# Mutations in a minibinder designed against glyoxalase

The target is a glyoxalase from Pseudomonadota.

Target sequence: MSQIQPVPEGYTGAIPYLTIKNAADAIEFYQKAFGAELVLRMDMPSGAVMHAEMRVGSALFMLSEQSDDWGTKSPQMLNGTPVSIMIYVPDVDALVEQAVTAGATLSMPVADQFYGDRMGCLQDPFGHNWMFSTHVEDVSEQEMSRRAEELFGQ

Starting binder sequence: RLFASADADEFRVSLYLDDGLPADATELERYLASRLGAAAVDLEFDNDDIEEGSTASVLIVTSDGDEFVGTAEIKRDDDGRYYADFFLRRAPR

In silico complex, binder last:
């Protein structure tokens, strides 16, 4: 009856679900690297992570150990992933520095973008891709078009 | 939701209590049912007050009518965050 919420509170929008080799290690990495907070973790008796939910700020994402039984494959098994996960954070410089210190690989250095975000991109040690941004300037559509024209010659 | 994705008969579940410890077991049962996507959660605590180290016997009923039984312990991590730590097994039909 009224006890079941078809869309649970806090579970709105698209939620990334990451398949990971050595997911228990990834949870520790995300806590250290991104300041992610564990919300829920469900383990097999072996300690293998069947399901976990974490937040960076208000950004929820989910993860589980790769599984032959479920047919789920990590980026390491696939030699890559087509997805990058974008999260706005209060201080992208501090977060990216912390993440690299914890073992992430910097794939795009933190820099101001013409559209008013300061952004950096990382690959984590498990092969997933992350983009972190801090919004630093409200840029009007007119100024956006001018900057894009100047940069790309359009 | 959680239990719909699991085929295993035994689990450990760690669920963080972001708003701190509830005042009583009934409030905690409702919160856990909502967070775990369960039809019902029944907790029987050994002591009156819920605090770090409190333990309970647990019954969880899914919306499909499956039952899980076990124990819960209220713990606090190194950052001072409280969580409920469950050790559960599927009850026989």
């Amino acid at each position: 009856m009224s006890q079941i919420q078809p869309v649970p509170e806090g579970y709105t929008g698209a939620i990334p679900y990451l398949t990971i080799k050595n997911a228990a290690d990834a949870i520790e990495f995300y806590q250290k690297a991104f300041g992610a907070e564990l919300v829920l973790r469900m383990d097999m008796p072996s300690g293998a992570v069947m399901h976990a939910e974490m937040r960076v700020g208000s950004a929820l994402f989910m993860l589980s150990e790769q599984s032959d039984d479920w047919g789920t494959k990590s980026p390491q098994m696939l030699n890559g992933t087509p997805v990058s996960i974008m999260i706005y954070v209060p201080d992208v410089d501090a977060l990216v520095e912390q993440a690299v210190t914890a073992g992430a690989t910097l794939s795009m250095p933190v820099a101001d973008q013409f559209y008013g975000d300061r952004m950096g991109c990382l690959q984590d040690p498990f092969g997933h891709n992350w983009m972190f941004s801090t919004h630093v300037e409200d840029v009007s559509e007119q100024e956006m078009s001018r900057r894009a024209e100047e940069l790309f010659g359009q | 939701r959680l239990f719909a994705s699991a085929d295993a008969d035994e689990f450990r579940v760690s669920l963080y209590l972001d708003d701190g410890l509830p005042a009583d077991a009934t409030e905690l049962e409702r919160y856990l049912a909502s967070r775990l996507g369960a039809a019902a959660v029944d907790l029987e605590f050994d002591n009156d007050d819920i605090e770090e180290g409190s333990t309970a016997s647990v019954l969880i009923v899914t919306s499909d009518g499956d039952e899980f039984v076990g124990t819960a312990e209220i713990k606090r991590d190194d950052d001072g965050r409280y969580y409920a730590d469950f050790f559960l097994r599927r009850a026989p039909r």

Every structure and binding outcome described here is a computational prediction, not a measurement.

## The N-terminal loop and its neighbors

Round 1 changes binder Leu2 to Pro and Ser14 to Leu. Leu2 rests against target Leu40, Met42 and His51, and Ser14 forms a backbone hydrogen bond with target Arg41. The variant is predicted to be neutral for binding, so the starting design remains the current lead. Pro2 keeps target Met42 and His51, and Leu14 retains the bond, which needs no particular side chain.

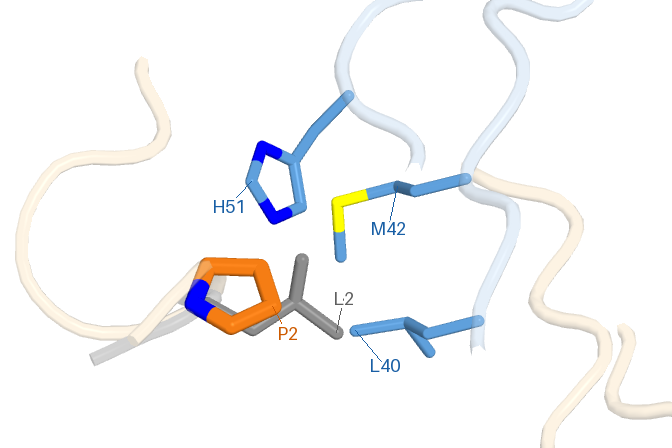
Binder Leu2 to Pro beside target Leu40, Met42 and His51, with the old side chain gray, the new one orange and target residues blue. Here and below, any dashes link polar atoms that lie close in one sampled model; a bond that most other predictions lack is treated as absent in the text.

Round 2 changes binder Arg1 to Ala, Ala8 to Tyr, Arg12 to Tyr and Arg81 to Leu. Arg1 contacts target Tyr11, Ala8 grazes target Met44 and Met50, and Arg12 pairs with the backbone of target Asp43. Arg81 lies against target Glu37 and hydrogen-bonds to the target's Leu38 backbone. On this prediction, binding would be much weaker. Tyr8 presses on both methionines and Tyr12 reaches target Pro45, but positions 1 and 81 disengage, which may outweigh those gains.

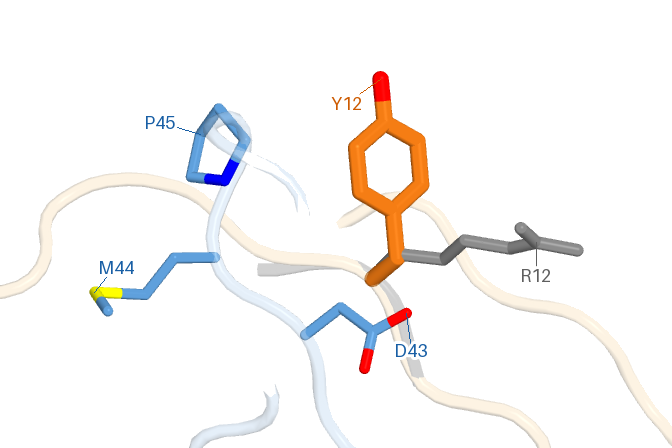
Binder Arg12 to Tyr with target Asp43, Met44 and Pro45.

Round 3 changes binder Leu2 to Thr and Arg81 to His, at the contacts with target Leu40, Met42 and His51 and with target Glu37 and Leu38, respectively. The pair amounts to a predicted setback. Thr2 makes no lasting contact, and His81 only brushes target Glu37. Both side chains may be too short to replace the originals.

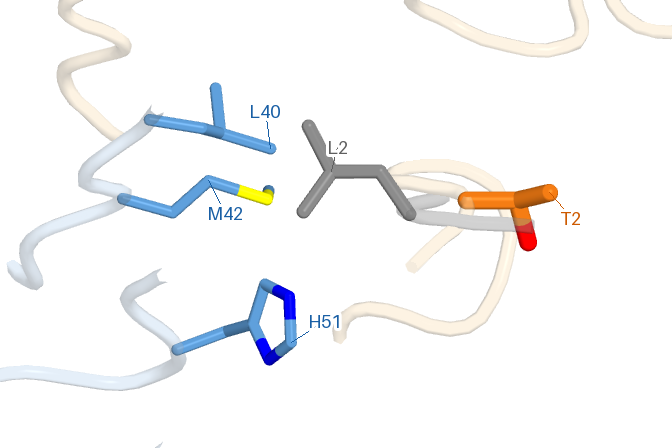
Binder Leu2 to Thr with target Leu40, Met42 and His51.

Round 4 changes binder Asp18 to Glu and Arg35 to Met. Asp18 skims target Arg55, while Arg35, in the first helix, hydrogen-bonds to target Tyr11. No effect on affinity is expected, and neither mutation is kept. The longer Glu18 forms a salt bridge with target Arg55, and Met35 gives up the hydrogen bond. These effects may cancel, or both may be minor.

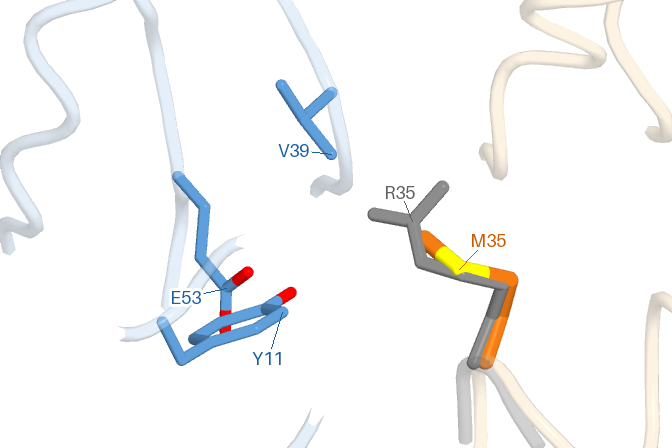
Binder Arg35 to Met with target Tyr11, Val39 and Glu53.

Round 5 changes binder Arg1 to Lys, Leu2 to Met, Phe11 to Met and Val13 to Gln. Arg1 touches target Tyr11, and the other three all contact target Met42. Relative to the current lead, the variant is predicted to strongly disfavor complex formation. It cannot be placed reliably on the target, so its contacts are unknown. Disturbing three nonpolar neighbors of one methionine is a plausible cause.

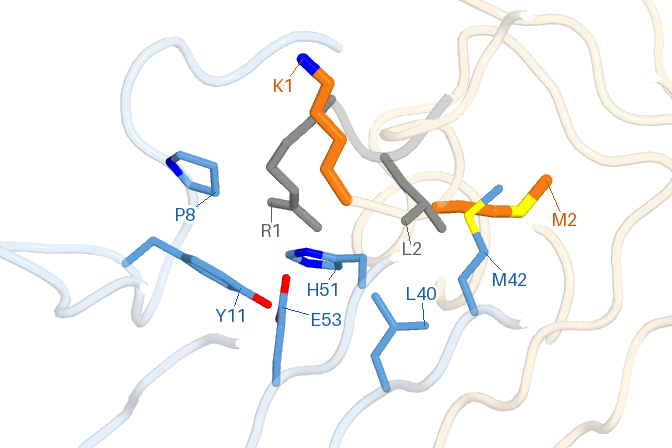
Binder Arg1 to Lys and Leu2 to Met, overlaid on the earlier pose, near target Tyr11, Leu40, Met42 and His51.

## The paired strands and their flanks

Round 6 changes binder Tyr16 to Leu and Arg81 to Ile. Tyr16 covers target Leu38 and Val39 and pairs with the latter's backbone, while Arg81 engages target Glu37 and Leu38. The computed verdict is destabilizing. Leu16 keeps the pairing but trades target Leu38 for Glu37, which Ile81 scarcely reaches. Binder Tyr83 now bonds to the target's Leu38 backbone, apparently without making up the loss.

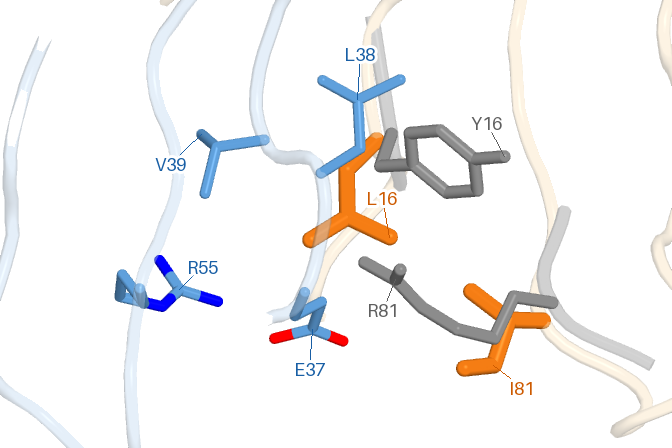
Binder Tyr16 to Leu and Arg81 to Ile with target Glu37, Leu38, Val39 and Arg55.

Round 7 changes binder Leu2 to Ile, Ser5 to Thr and Ser14 to Lys. Leu2 meets target Leu40, Met42 and His51, Ser5 grazes target Trp70, and Ser14 pairs with target Arg41. As modelled, binding would be about the same, and the current lead stands. Ile2 preserves leucine's contacts, Thr5 stays marginal and Lys14 keeps the backbone bond, so little changes at the interface.

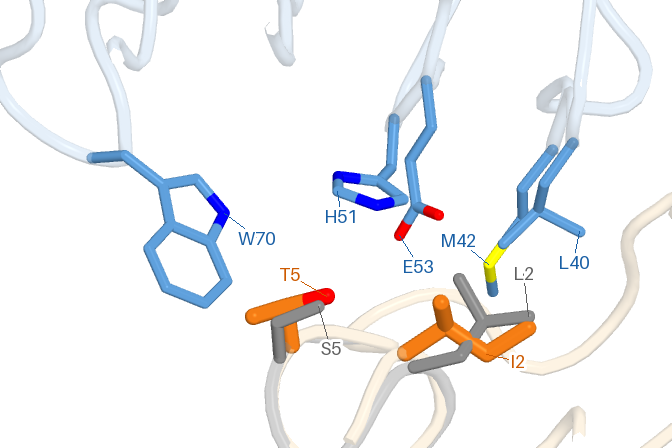
Binder Leu2 to Ile and Ser5 to Thr with target Leu40, Met42, His51 and Trp70.

Round 8 changes binder Phe11 to Ser and Ser14 to Tyr, opposite target Met42 and Arg41, respectively. In summary, the prediction is a setback. Tyr14 adds side-chain packing against target Arg41. Ser11 still touches target Met42 but offers far less nonpolar surface than a phenyl ring, which may explain the decline.

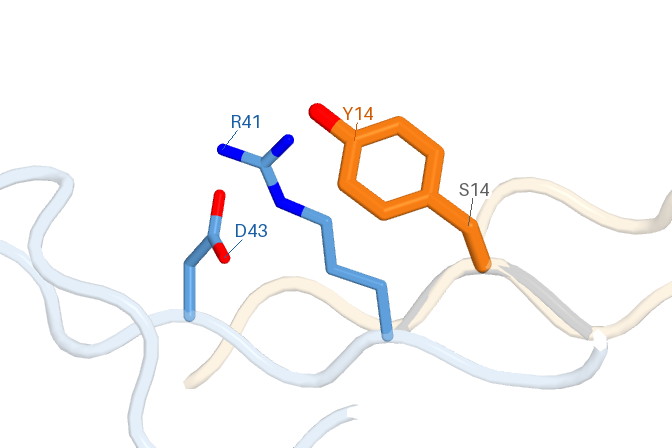
Binder Ser14 to Tyr with target Arg41 and Asp43.

Round 9 changes binder Val13 to Ala, Ser14 to Arg, Glu27 to Ser and Arg81 to Asp. Val13 contacts target Met42, Ser14 pairs with target Arg41, Glu27 has no stable partner, and Arg81 engages target Glu37 and Leu38. The expected effect on affinity is strongly detrimental. Arg14 forms a salt bridge with target Asp43 but sits close to the similarly charged target Arg41. Ala13 offers less surface, and Asp81 disengages, perhaps repelled by target Glu37. Any of these could contribute.

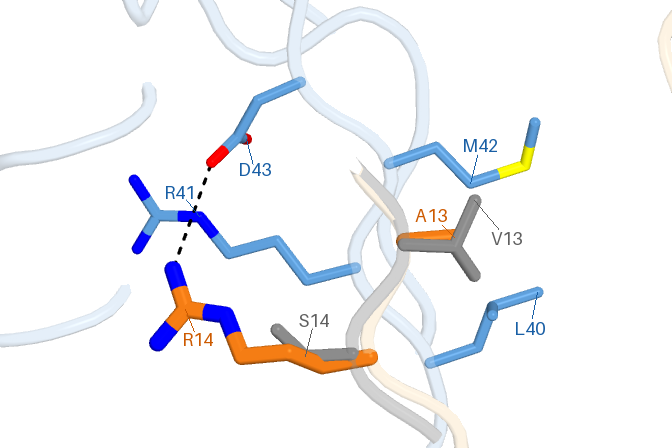
Binder Ser14 to Arg and Val13 to Ala with target Leu40, Arg41, Met42 and Asp43.

Round 10 changes binder Asp7 to Thr, Ser14 to Trp, Tyr16 to Gly and Arg35 to Lys. Asp7 brushes target Trp70, Ser14 pairs with target Arg41, Tyr16 covers target Leu38 and Val39, and Arg35 bonds to target Tyr11. Against the current lead, modelled complex formation is much less favorable. Trp14 takes over the packing vacated by Tyr16, while Lys35 loses its bond and approaches the positive target Arg55. Gly16 keeps its backbone bond, but glycine's flexibility may loosen the strand.

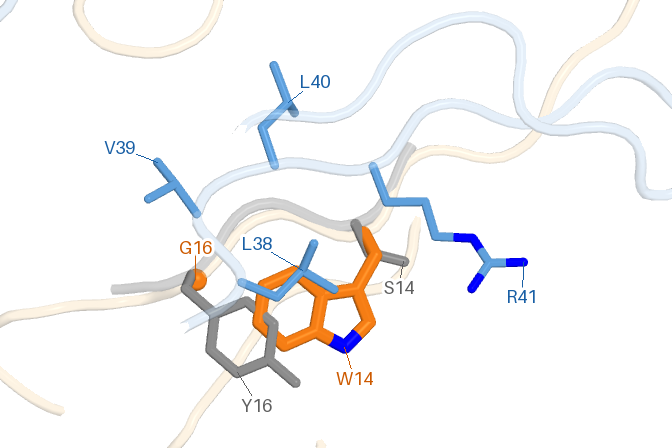
Binder Ser14 to Trp and Tyr16 to Gly with target Leu38, Val39, Leu40 and Arg41.

Round 11 changes binder Arg12 to Met and Leu15 to Asn. Arg12 pairs with target Asp43, and Leu15 lies against target Leu40. The variant is predicted to destabilize binding. Met12 keeps the pairing and adds target Pro45, while binder Arg35 comes near the like charge of target Arg55. Asn15 still meets target Leu40, but its polar amide is probably a poor partner for leucine.

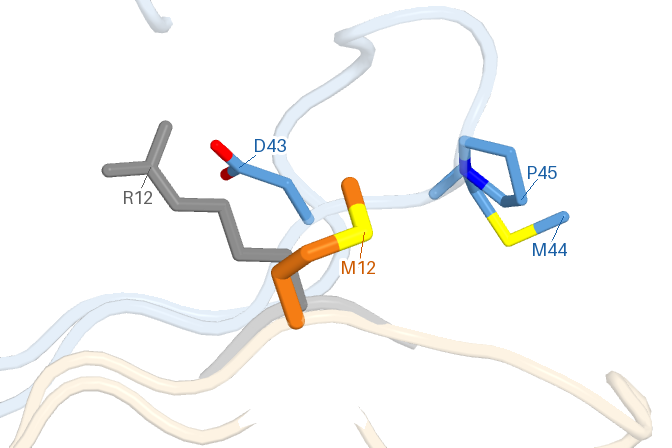
Binder Arg12 to Met with target Asp43, Met44 and Pro45.

Round 12 changes binder Leu2 to Glu, Asp7 to Glu and Leu15 to Asn. The leucines share target Leu40, Leu2 also meets target Met42 and His51, and Asp7 grazes target Trp70. On this prediction, binding would be weaker. Glu7 settles against the tryptophan, but Glu2 retains only the histidine, and binder Arg35 again nears target Arg55. Both variants carrying Asn15 decline, consistent with a nonpolar preference there, though neither isolates it.

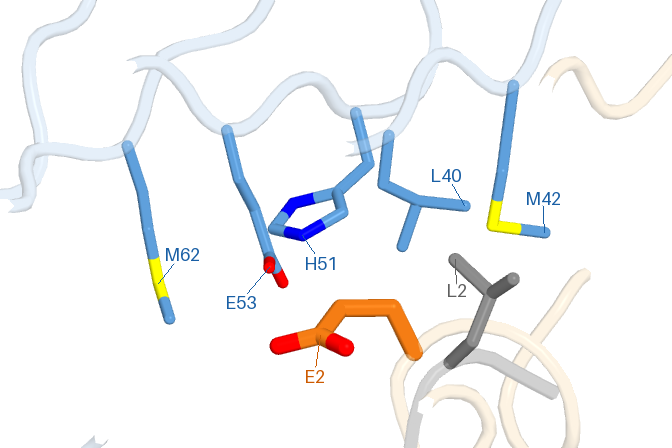
Binder Leu2 to Glu with target Leu40, Met42, His51 and Glu53.

Round 13 changes binder Arg1 to His, Ala6 to Val, Phe11 to Val and Tyr16 to Glu. On the target, Arg1 touches Tyr11, Ala6 skims Met42 and Met50, Phe11 contacts Met42, and Tyr16 covers Leu38 and Val39. The set is a computed setback. Val6 reaches target Met50, but His1 leaves target Tyr11. Glu16 forms a salt bridge with target Arg55 while nearing the negative target Glu37. Binder Arg81 bridges to that glutamate and yields its backbone bond to binder Tyr83. The new ion pairs may not repay the loss of two aromatic rings.

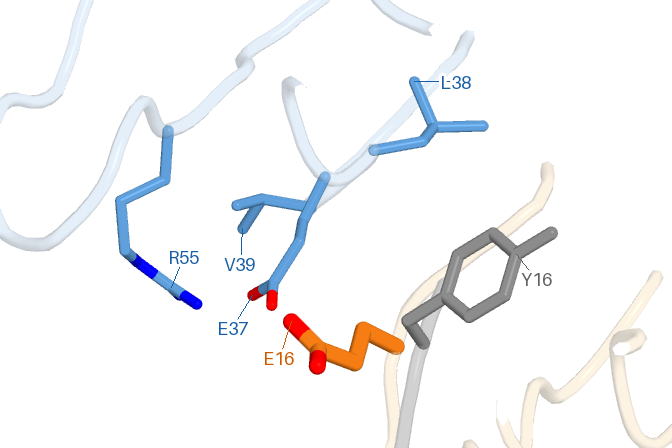
Binder Tyr16 to Glu with target Glu37, Leu38, Val39 and Arg55.

Round 14 changes binder Ala6 to Ile and Ser14 to Ile. Ala6 lightly touches target Met42 and Met50, and Ser14 pairs with the backbone of target Arg41. The predicted effect on affinity is beneficial, and the variant becomes the current lead. Ile6 packs against target Met42, and Ile14 lies along target Arg41 while keeping the backbone bond. Added nonpolar contact and isoleucine's preference for strands may both help, although the two mutations are not tested separately.

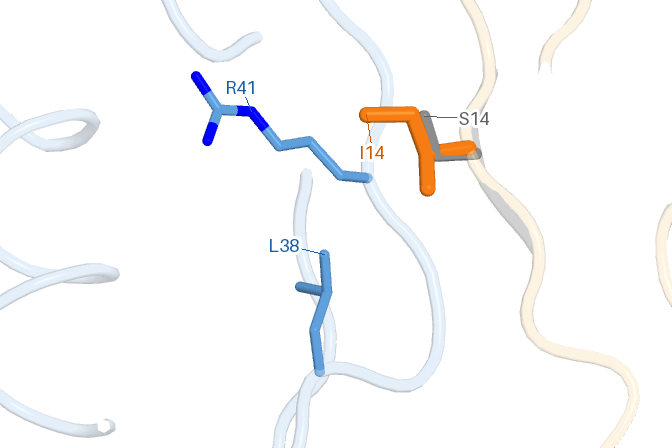
Binder Ser14 to Ile with target Leu38 and Arg41.

Round 15 changes binder Ala8 to Val, Ile14 to Lys, Leu15 to Met and Arg35 to Pro. In the current lead, these respectively contact target Met44 and Met50, target Arg41, target Leu40 and, faintly, target Tyr11 and Val39. The variant is expected to strongly disfavor complex formation. No dependable binding arrangement emerges. Proline may disrupt the helix, and Lys14 is a less likely sole cause because it is tolerated in round 7.

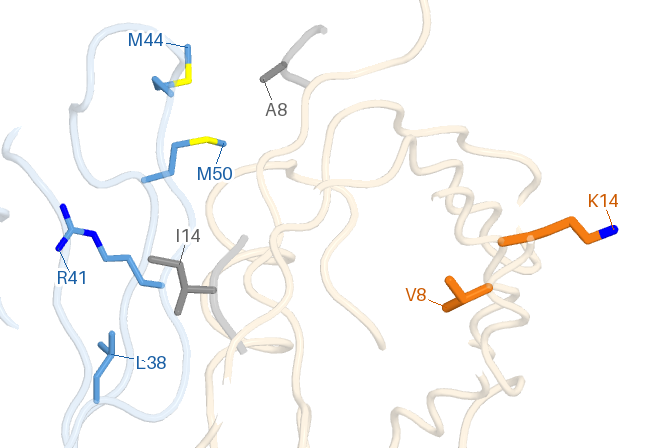
Binder Ile14 to Lys and Ala8 to Val, overlaid on the earlier pose, with target Leu38, Arg41, Met44 and Met50.

## The rim and outlying positions

Round 16 changes binder Glu10 to Met and Leu36 to Val. Glu10 rests on target Pro45, and Leu36, in the first helix, grazes target Leu40. The modelled verdict is destabilizing. Met10 only brushes the proline and Val36 loses contact, although binder Arg35 gains a salt bridge with target Glu53. Thinner packing at the rim may be responsible.

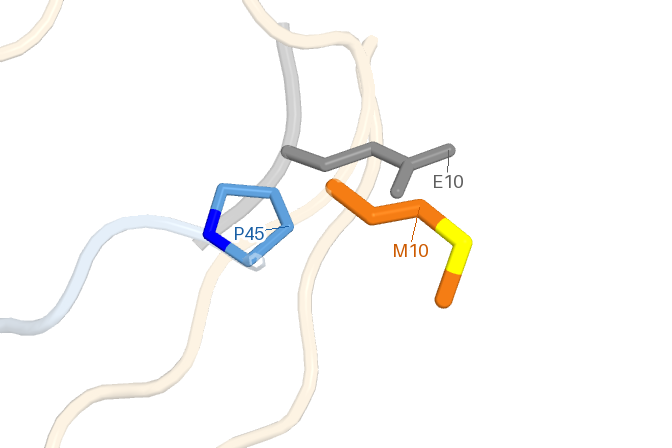
Binder Glu10 to Met with target Pro45.

Round 17 changes binder Arg1 to Met, Ala38 to Val and Asp64 to Asn. None of these loop residues holds a persistent target contact in the current lead. On this prediction, binding would be stronger, and all three mutations are carried forward. Met1 takes over target Leu40 from binder Leu2, and binder Ile6 gains target Met50. The rearranged nonpolar packing may help, though indirect effects of Val38 and Asn64, which stay off the target, cannot be excluded.

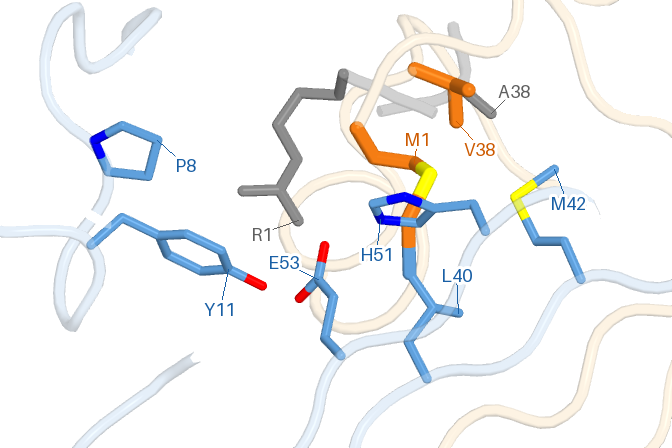
Binder Arg1 to Met and Ala38 to Val, with target Tyr11, Leu40, Met42 and His51.

Round 18 changes binder Ala4 to Asp, Ser5 to Asn, Thr62 to Ala and Asp85 to Glu, none of which has a regular partner on the target. The set is a predicted improvement and becomes the current lead. Only Asn5 reaches the target, just brushing Trp70. Binder Arg12 gains packing and a salt bridge with target Asp43, while nearing the positive target Arg41. The bridge may help, but the mutated residues' own contacts do not explain the gain.

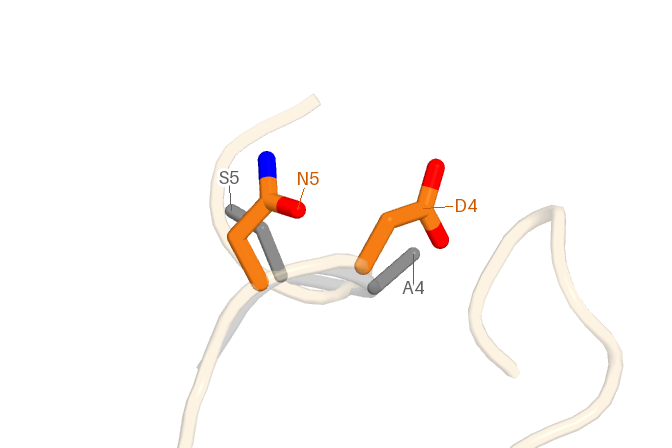
Binder Ser5 to Asn and Ala4 to Asp, with no target residue close enough to be drawn.

## The complete interface

The best design combines the mutations of rounds 14, 17 and 18. It is predicted to bind far better than the starting design, with a confidently modelled interface.

Final binder sequence: MLFDNIDADEFRVILYLDDGLPADATELERYLASRLGVAAVDLEFDNDDIEEGSTASVLIVASNGDEFVGTAEIKRDDDGRYYAEFFLRRAPR

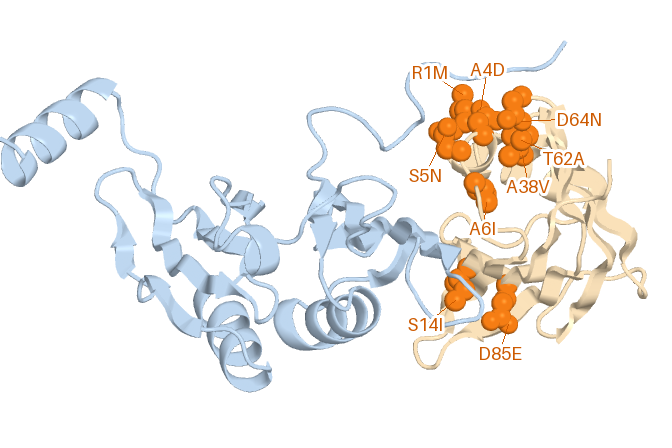
The final complex, with the target pale blue, the binder pale orange and side chains that differ from the start as orange spheres.

The predictions favor a binder strand whose positions 12, 14 and 16 pair with the backbone of target Asp43, Arg41 and Val39. They also favor nonpolar side chains around target Met42, supplied by binder Leu2, Phe3, Ile6, Phe11 and Val13, with Ile6 and Phe11 extending to target Met50. Position 2 appears to accept Ile or Pro as well.

Along the strand, the preferred binder residues are Arg12 for target Asp43, Ile14 beside target Arg41, Leu15 against target Leu40, and aromatic Tyr16 over target Leu38 and Val39. Binder Arg81 is long enough to reach both target Glu37 and the target's Leu38 backbone, and every variant replacing it fares worse.

Because mutations always come in groups, these preferences are inferences. The predictions argue against shrinking or adding polarity to the binder's nonpolar contacts, replacing Tyr16 or Arg81, and putting proline in the helix. New salt bridges do not reliably compensate for lost packing.